Side-chain substitutions in a minibinder against an OmpA family protein

The target is an OmpA family protein from Gammaproteobacteria, possibly a single domain of it.

Target sequence: PTMASRLAATGITHSRLEGHTDNYGEDSYNEALSLKRANSVADAWAEGAHVPRSNLVTRGLGKKYPIASNDTAAGRAENRRVTVVISTP

The site is a β-strand edge and the helices beside it. The 91-residue minibinder pairs its first strand with that edge and rests helices of its own against the target's.

Starting binder: SSKSYIIKLIIFFGGKPLKARLTVPENKNTDPDSENARNILILVAIGYYALFMKDEGKEPSPEIEELFKKISEAKTLKEAKKLMKELLNKI

All structures and binding effects here are computed, and none has been checked by experiment. Substitutions always refer to the binder, and each trial builds on, and is compared with, the best design so far.

1. I11W and I40V change a first-strand residue touching target Ile86 and a first-helix residue touching target Val41 and Ala44. The pair ranks about the same and is not kept. Trp11 also reaches target Leu7 and Ile12, and Val40 retains both partners, so extra hydrophobic contact brings no evident net benefit here.

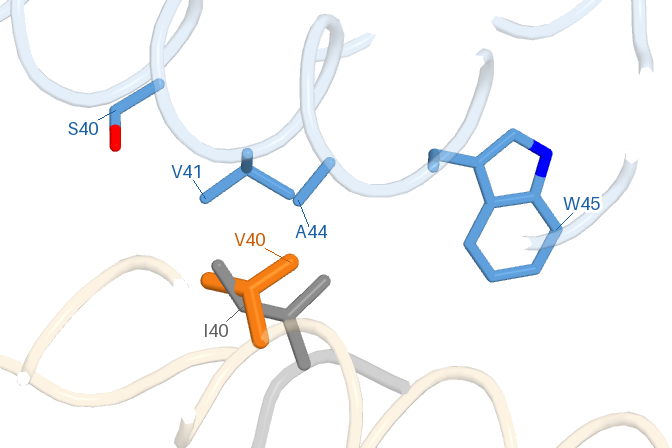
I40V is shown near target Val41 and Ala44, with the old side chain gray, the new one orange and target residues blue. Here and below, any dashes link polar atoms that lie close in one sampled model; a bond that most other predictions lack is treated as absent in the text.

2. K8N replaces a first-strand lysine that forms a salt bridge with target Glu78 and touches Arg81, while K54R replaces a first-helix lysine grazing target Thr88. The result is a predicted gain, and both carry forward. Asn8 keeps only the backbone hydrogen bonds to target Val82 and Val84, and Arg54 hydrogen-bonds to Thr88. That new bond may outweigh the lost salt bridge, but neither substitution is tested alone.

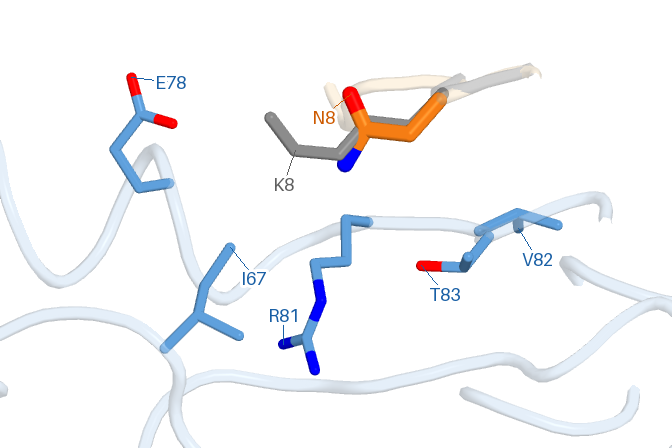
K8N appears beside target Glu78, Arg81 and Val82.

3. N29Q and D55S alter binder loops, where Asn29 has no lasting target contact and Asp55 touches target Thr10. Predicted binding is essentially unchanged, and neither is kept. Neither new residue engages the target, and the binder shifts, trading contacts through its Ile40 and Val44 for others through its Arg38 and Ile42.

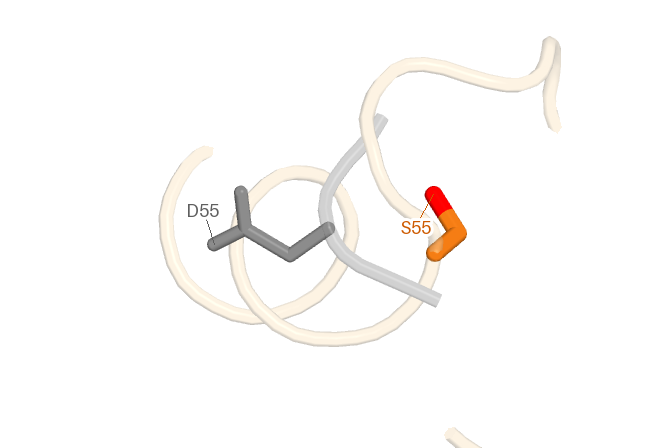
D55S is shown with the old binder laid onto the new pose and no target residue near enough to draw.

4. Y48R puts a charge where a first-helix ring meets target Leu7 and Ala49. It is computed to be about neutral, so Tyr48 stays. Arg48 finds no steady partner and the binder shifts, bringing its Arg38 to target Ser40 and its Ile42 to target Ala44 and Trp45. These contacts may offset those lost.

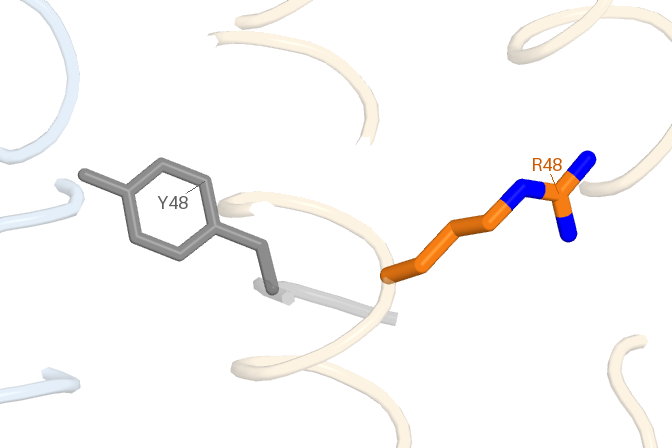
Y48R is shown with the old binder overlaid on the new pose and no target residue within drawing range.

5. I10F and F12N change first-strand residues whose backbones both bond to target Ile86, with Ile10 also bonding to target Val84 and Phe12 leaning on target Val85. The ranking hardly moves, and the pair is dropped. Phe10 adds contact with target Thr83, while Asn12 only grazes Ile86, so opposing effects may cancel.

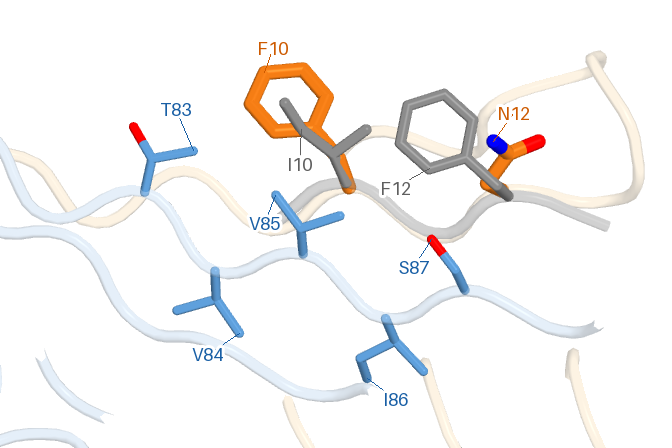
I10F and F12N lie along target Thr83 through Ser87.

6. I10T places a small polar side chain at the position paired with target Val84 and Ile86. No real change is predicted, and Ile10 stays. Thr10 preserves the pairing, suggesting that this position works mainly through its backbone.

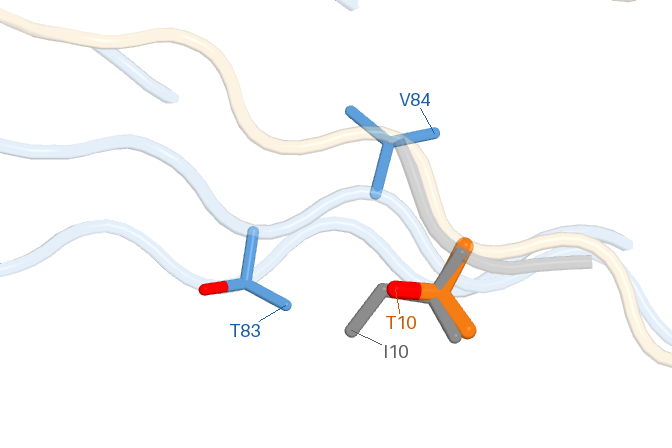
I10T is shown with target Thr83 and Val84.

7. Y5R replaces a first-strand tyrosine lying against target Arg37, Arg80 and Val82. The predicted loss is large, and it is rejected. The binder can no longer be placed reliably. An aromatic ring can lie flat against arginines, whereas another positive charge probably repels them.

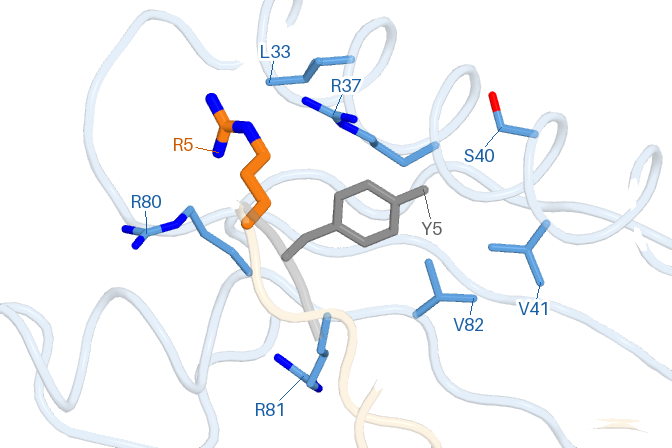
Y5R appears among target Arg37, Arg80 and Val82.

8. L9F and F12K change first-strand residues, the leucine touching target Val84 and Ile86 and the phenylalanine touching target Val85. Together they are predicted to improve binding, and both are kept. Phe9 additionally reaches target Trp45, while Lys12 preserves the Val85 contact and backbone pairing. The larger ring may fill the hydrophobic space better, though its contribution is not isolated.

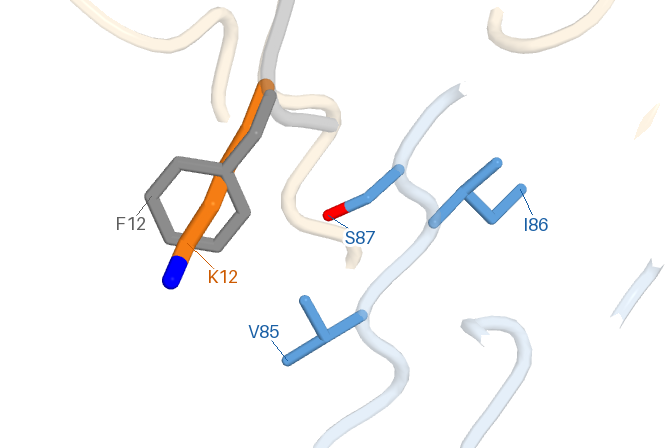
F12K is shown beside target Val85, Ile86 and Ser87.

9. R21H replaces the second-strand arginine that forms a salt bridge with target Glu78. It ranks far worse and is discarded. No dependable binding arrangement emerges, plausibly because histidine is too short and too rarely charged to maintain the bridge.

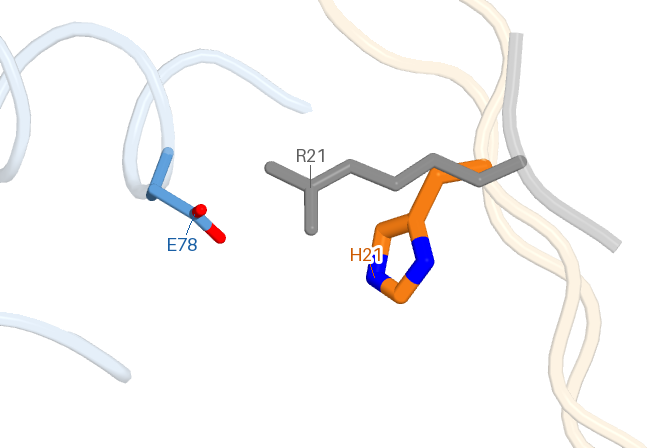
R21H is shown with target Glu78.

10. K12V and Y48M alter the lysine beside target Val85 and the tyrosine that now touches target Met3, Leu7 and Ala49 and hydrogen-bonds to Trp45. The pair is computed to be strongly unfavorable and is dropped. The modelled complex is too uncertain to show new contacts, and either substitution could be responsible.

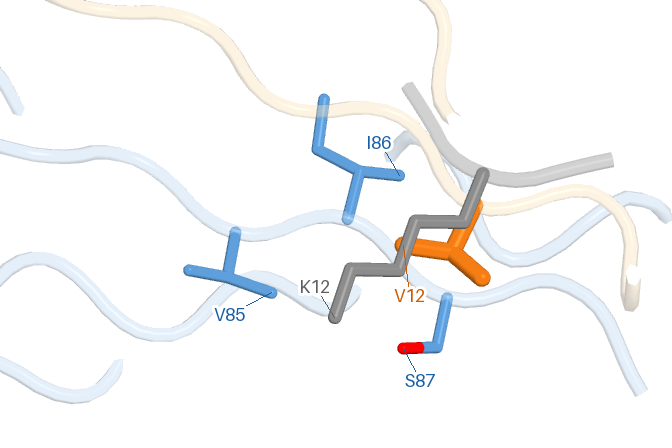
K12V appears alongside target Val85, Ile86 and Ser87.

11. R21Y and I40M replace the arginine bridging to target Glu78 and the isoleucine against target Val41 and Ala44. A large predicted loss follows, so neither is kept. The binder's placement becomes uncertain. Losing the charge pair would fit the R21H result, although Met40 may contribute.

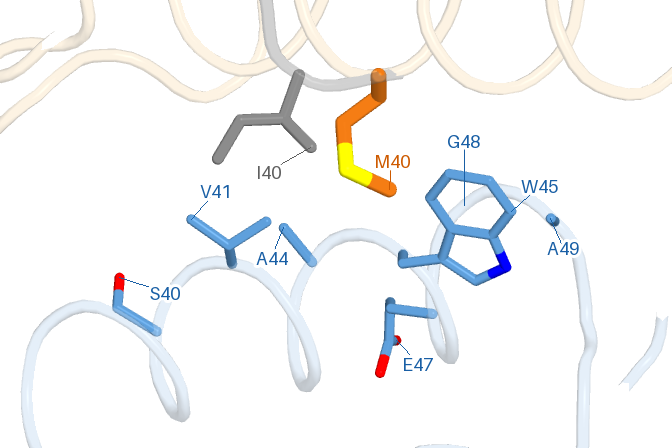
I40M is shown near target Val41, Ala44 and Trp45.

12. P32I changes a loop proline that only brushes target Ser40. It ranks far better and becomes the best design so far. Ile32 settles against target Ser40 and Val41, and binder Thr30 now hydrogen-bonds to Ser40. The branched side chain and freer backbone probably seat the loop against this helix, outweighing lost contacts such as binder Phe9 with target Trp45.

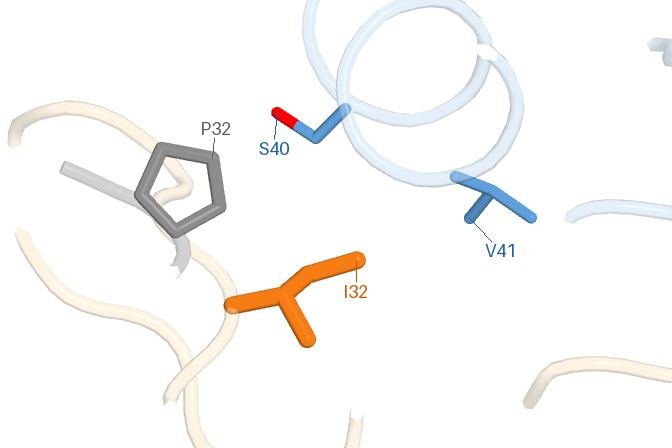
P32I appears next to target Ser40 and Val41.

13. Y48I shortens the side chain now touching target Leu7, Ile12 and Ala49. It is predicted to impair binding, so Tyr48 stays. Ile48 holds Leu7 and Ile12 but misses Ala49. Spanning the patch may matter in this pose, whereas the neutral Y48R came with a shifted one.

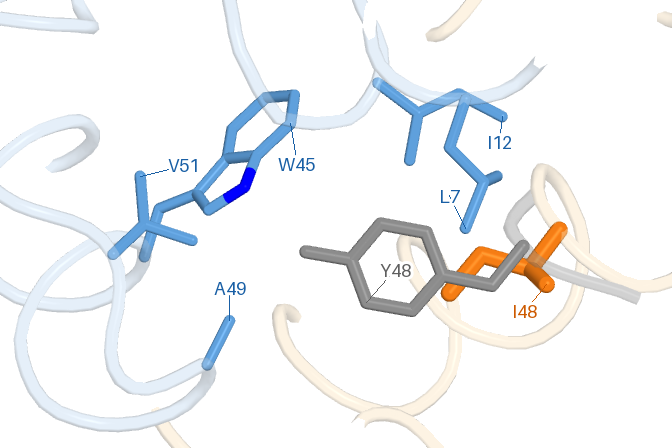
Y48I is shown among target Leu7, Ile12 and Ala49.

14. Y5E and I91T replace the ring against target Arg37, Arg80 and Val82 and the binder's last residue, which touches target Met3. The pair ranks far worse and is rejected. No reliable complex is obtained. Opposite charge may be a poor replacement for the ring's packing, though Thr91 clouds that reading.

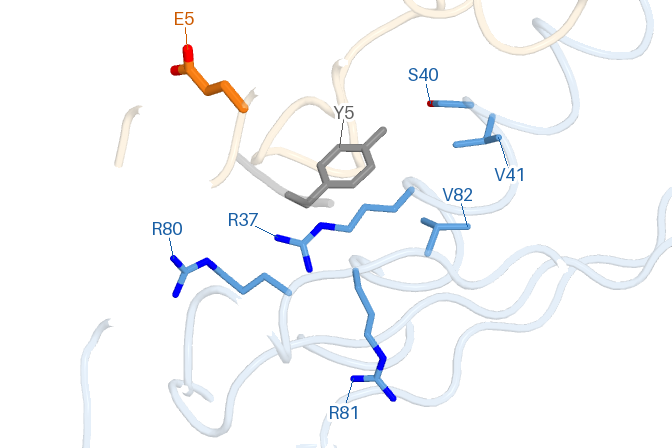
Y5E is laid onto the earlier design's pose, near target Arg37, Arg80 and Val82.

15. F9I and K58Y change the ring against target Val84 and Ile86 and a loop lysine with no lasting target contact. They are predicted to impair binding greatly and are not kept. Ile9 loses Ile86, while Tyr58 meets target Arg6. Poorer packing at position 9 is a plausible but unisolated cause, since leucine and phenylalanine both reach Ile86.

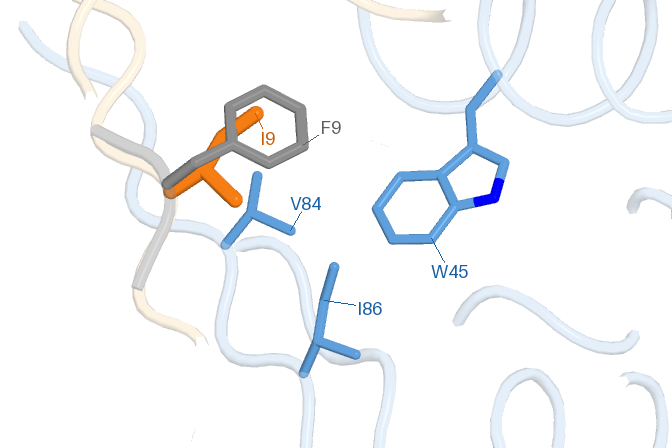
F9I is shown with target Trp45, Val84 and Ile86.

16. Y5Q puts a neutral amide where tyrosine meets target Arg37, Arg80 and Val82. It is computed to be highly unfavorable and is discarded. The binding geometry is again unresolved. With positive, negative and neutral replacements all faring badly, the missing ring is the likeliest common cause.

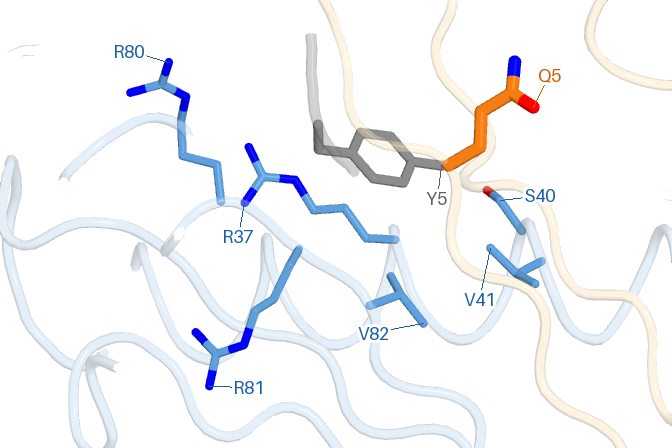
Y5Q is overlaid on the earlier design's pose, beside target Arg37, Arg80 and Val82.

17. I11E introduces an acid where the first strand touches target Ile86. This brings a large predicted loss, and Ile11 stays. The binder has no trustworthy placement, probably because burying a charge is costly on a hydrophobic surface that accommodates isoleucine or tryptophan.

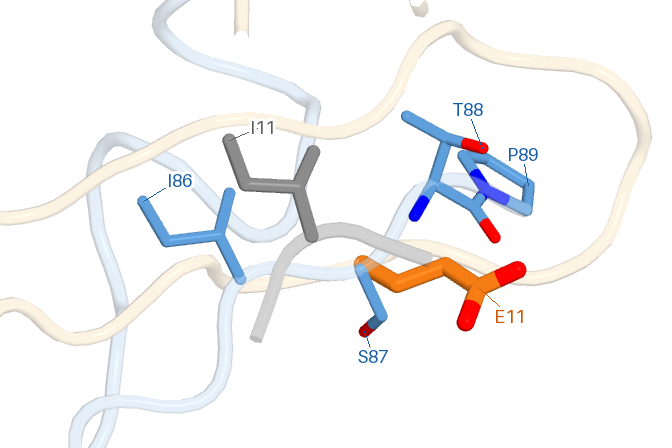
I11E is laid onto the earlier design's pose, near target Ile86 and Thr88.

The overall best is the design from trial 12, which carries K8N, L9F, F12K, P32I and K54R and ranks far better than the start, with a confidently predicted interface.

Final binder: SSKSYIINFIIKFGGKPLKARLTVPENKNTDIDSENARNILILVAIGYYALFMRDEGKEPSPEIEELFKKISEAKTLKEAKKLMKELLNKI

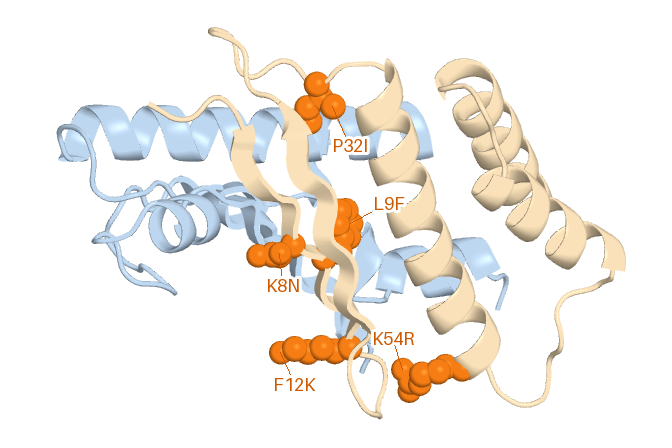
The final complex shows the target in pale blue and the binder in pale orange, with side chains that differ from the start as orange spheres.

The predictions favor a binder strand whose positions 6, 8, 10 and 12 pair through the backbone with target Arg80 to Thr88. Side chains at 8, 10 and 12 have some latitude. Others look more demanding: tyrosine at 5 against target Arg37 and Arg80, a hydrophobic residue at 9 that reaches both target Val84 and Ile86, and a nonpolar one at 11.

Beyond the strand, they favor arginine at 21 opposite target Glu78, isoleucine at 32 against target Ser40 and Val41, and, in this pose, tyrosine at 48 spanning target Leu7, Ile12 and Ala49. They argue against replacing the ring at 5 with a flexible polar side chain, putting an acid at 11, removing the charge at 21, or shortening the reach at 48 and probably 9.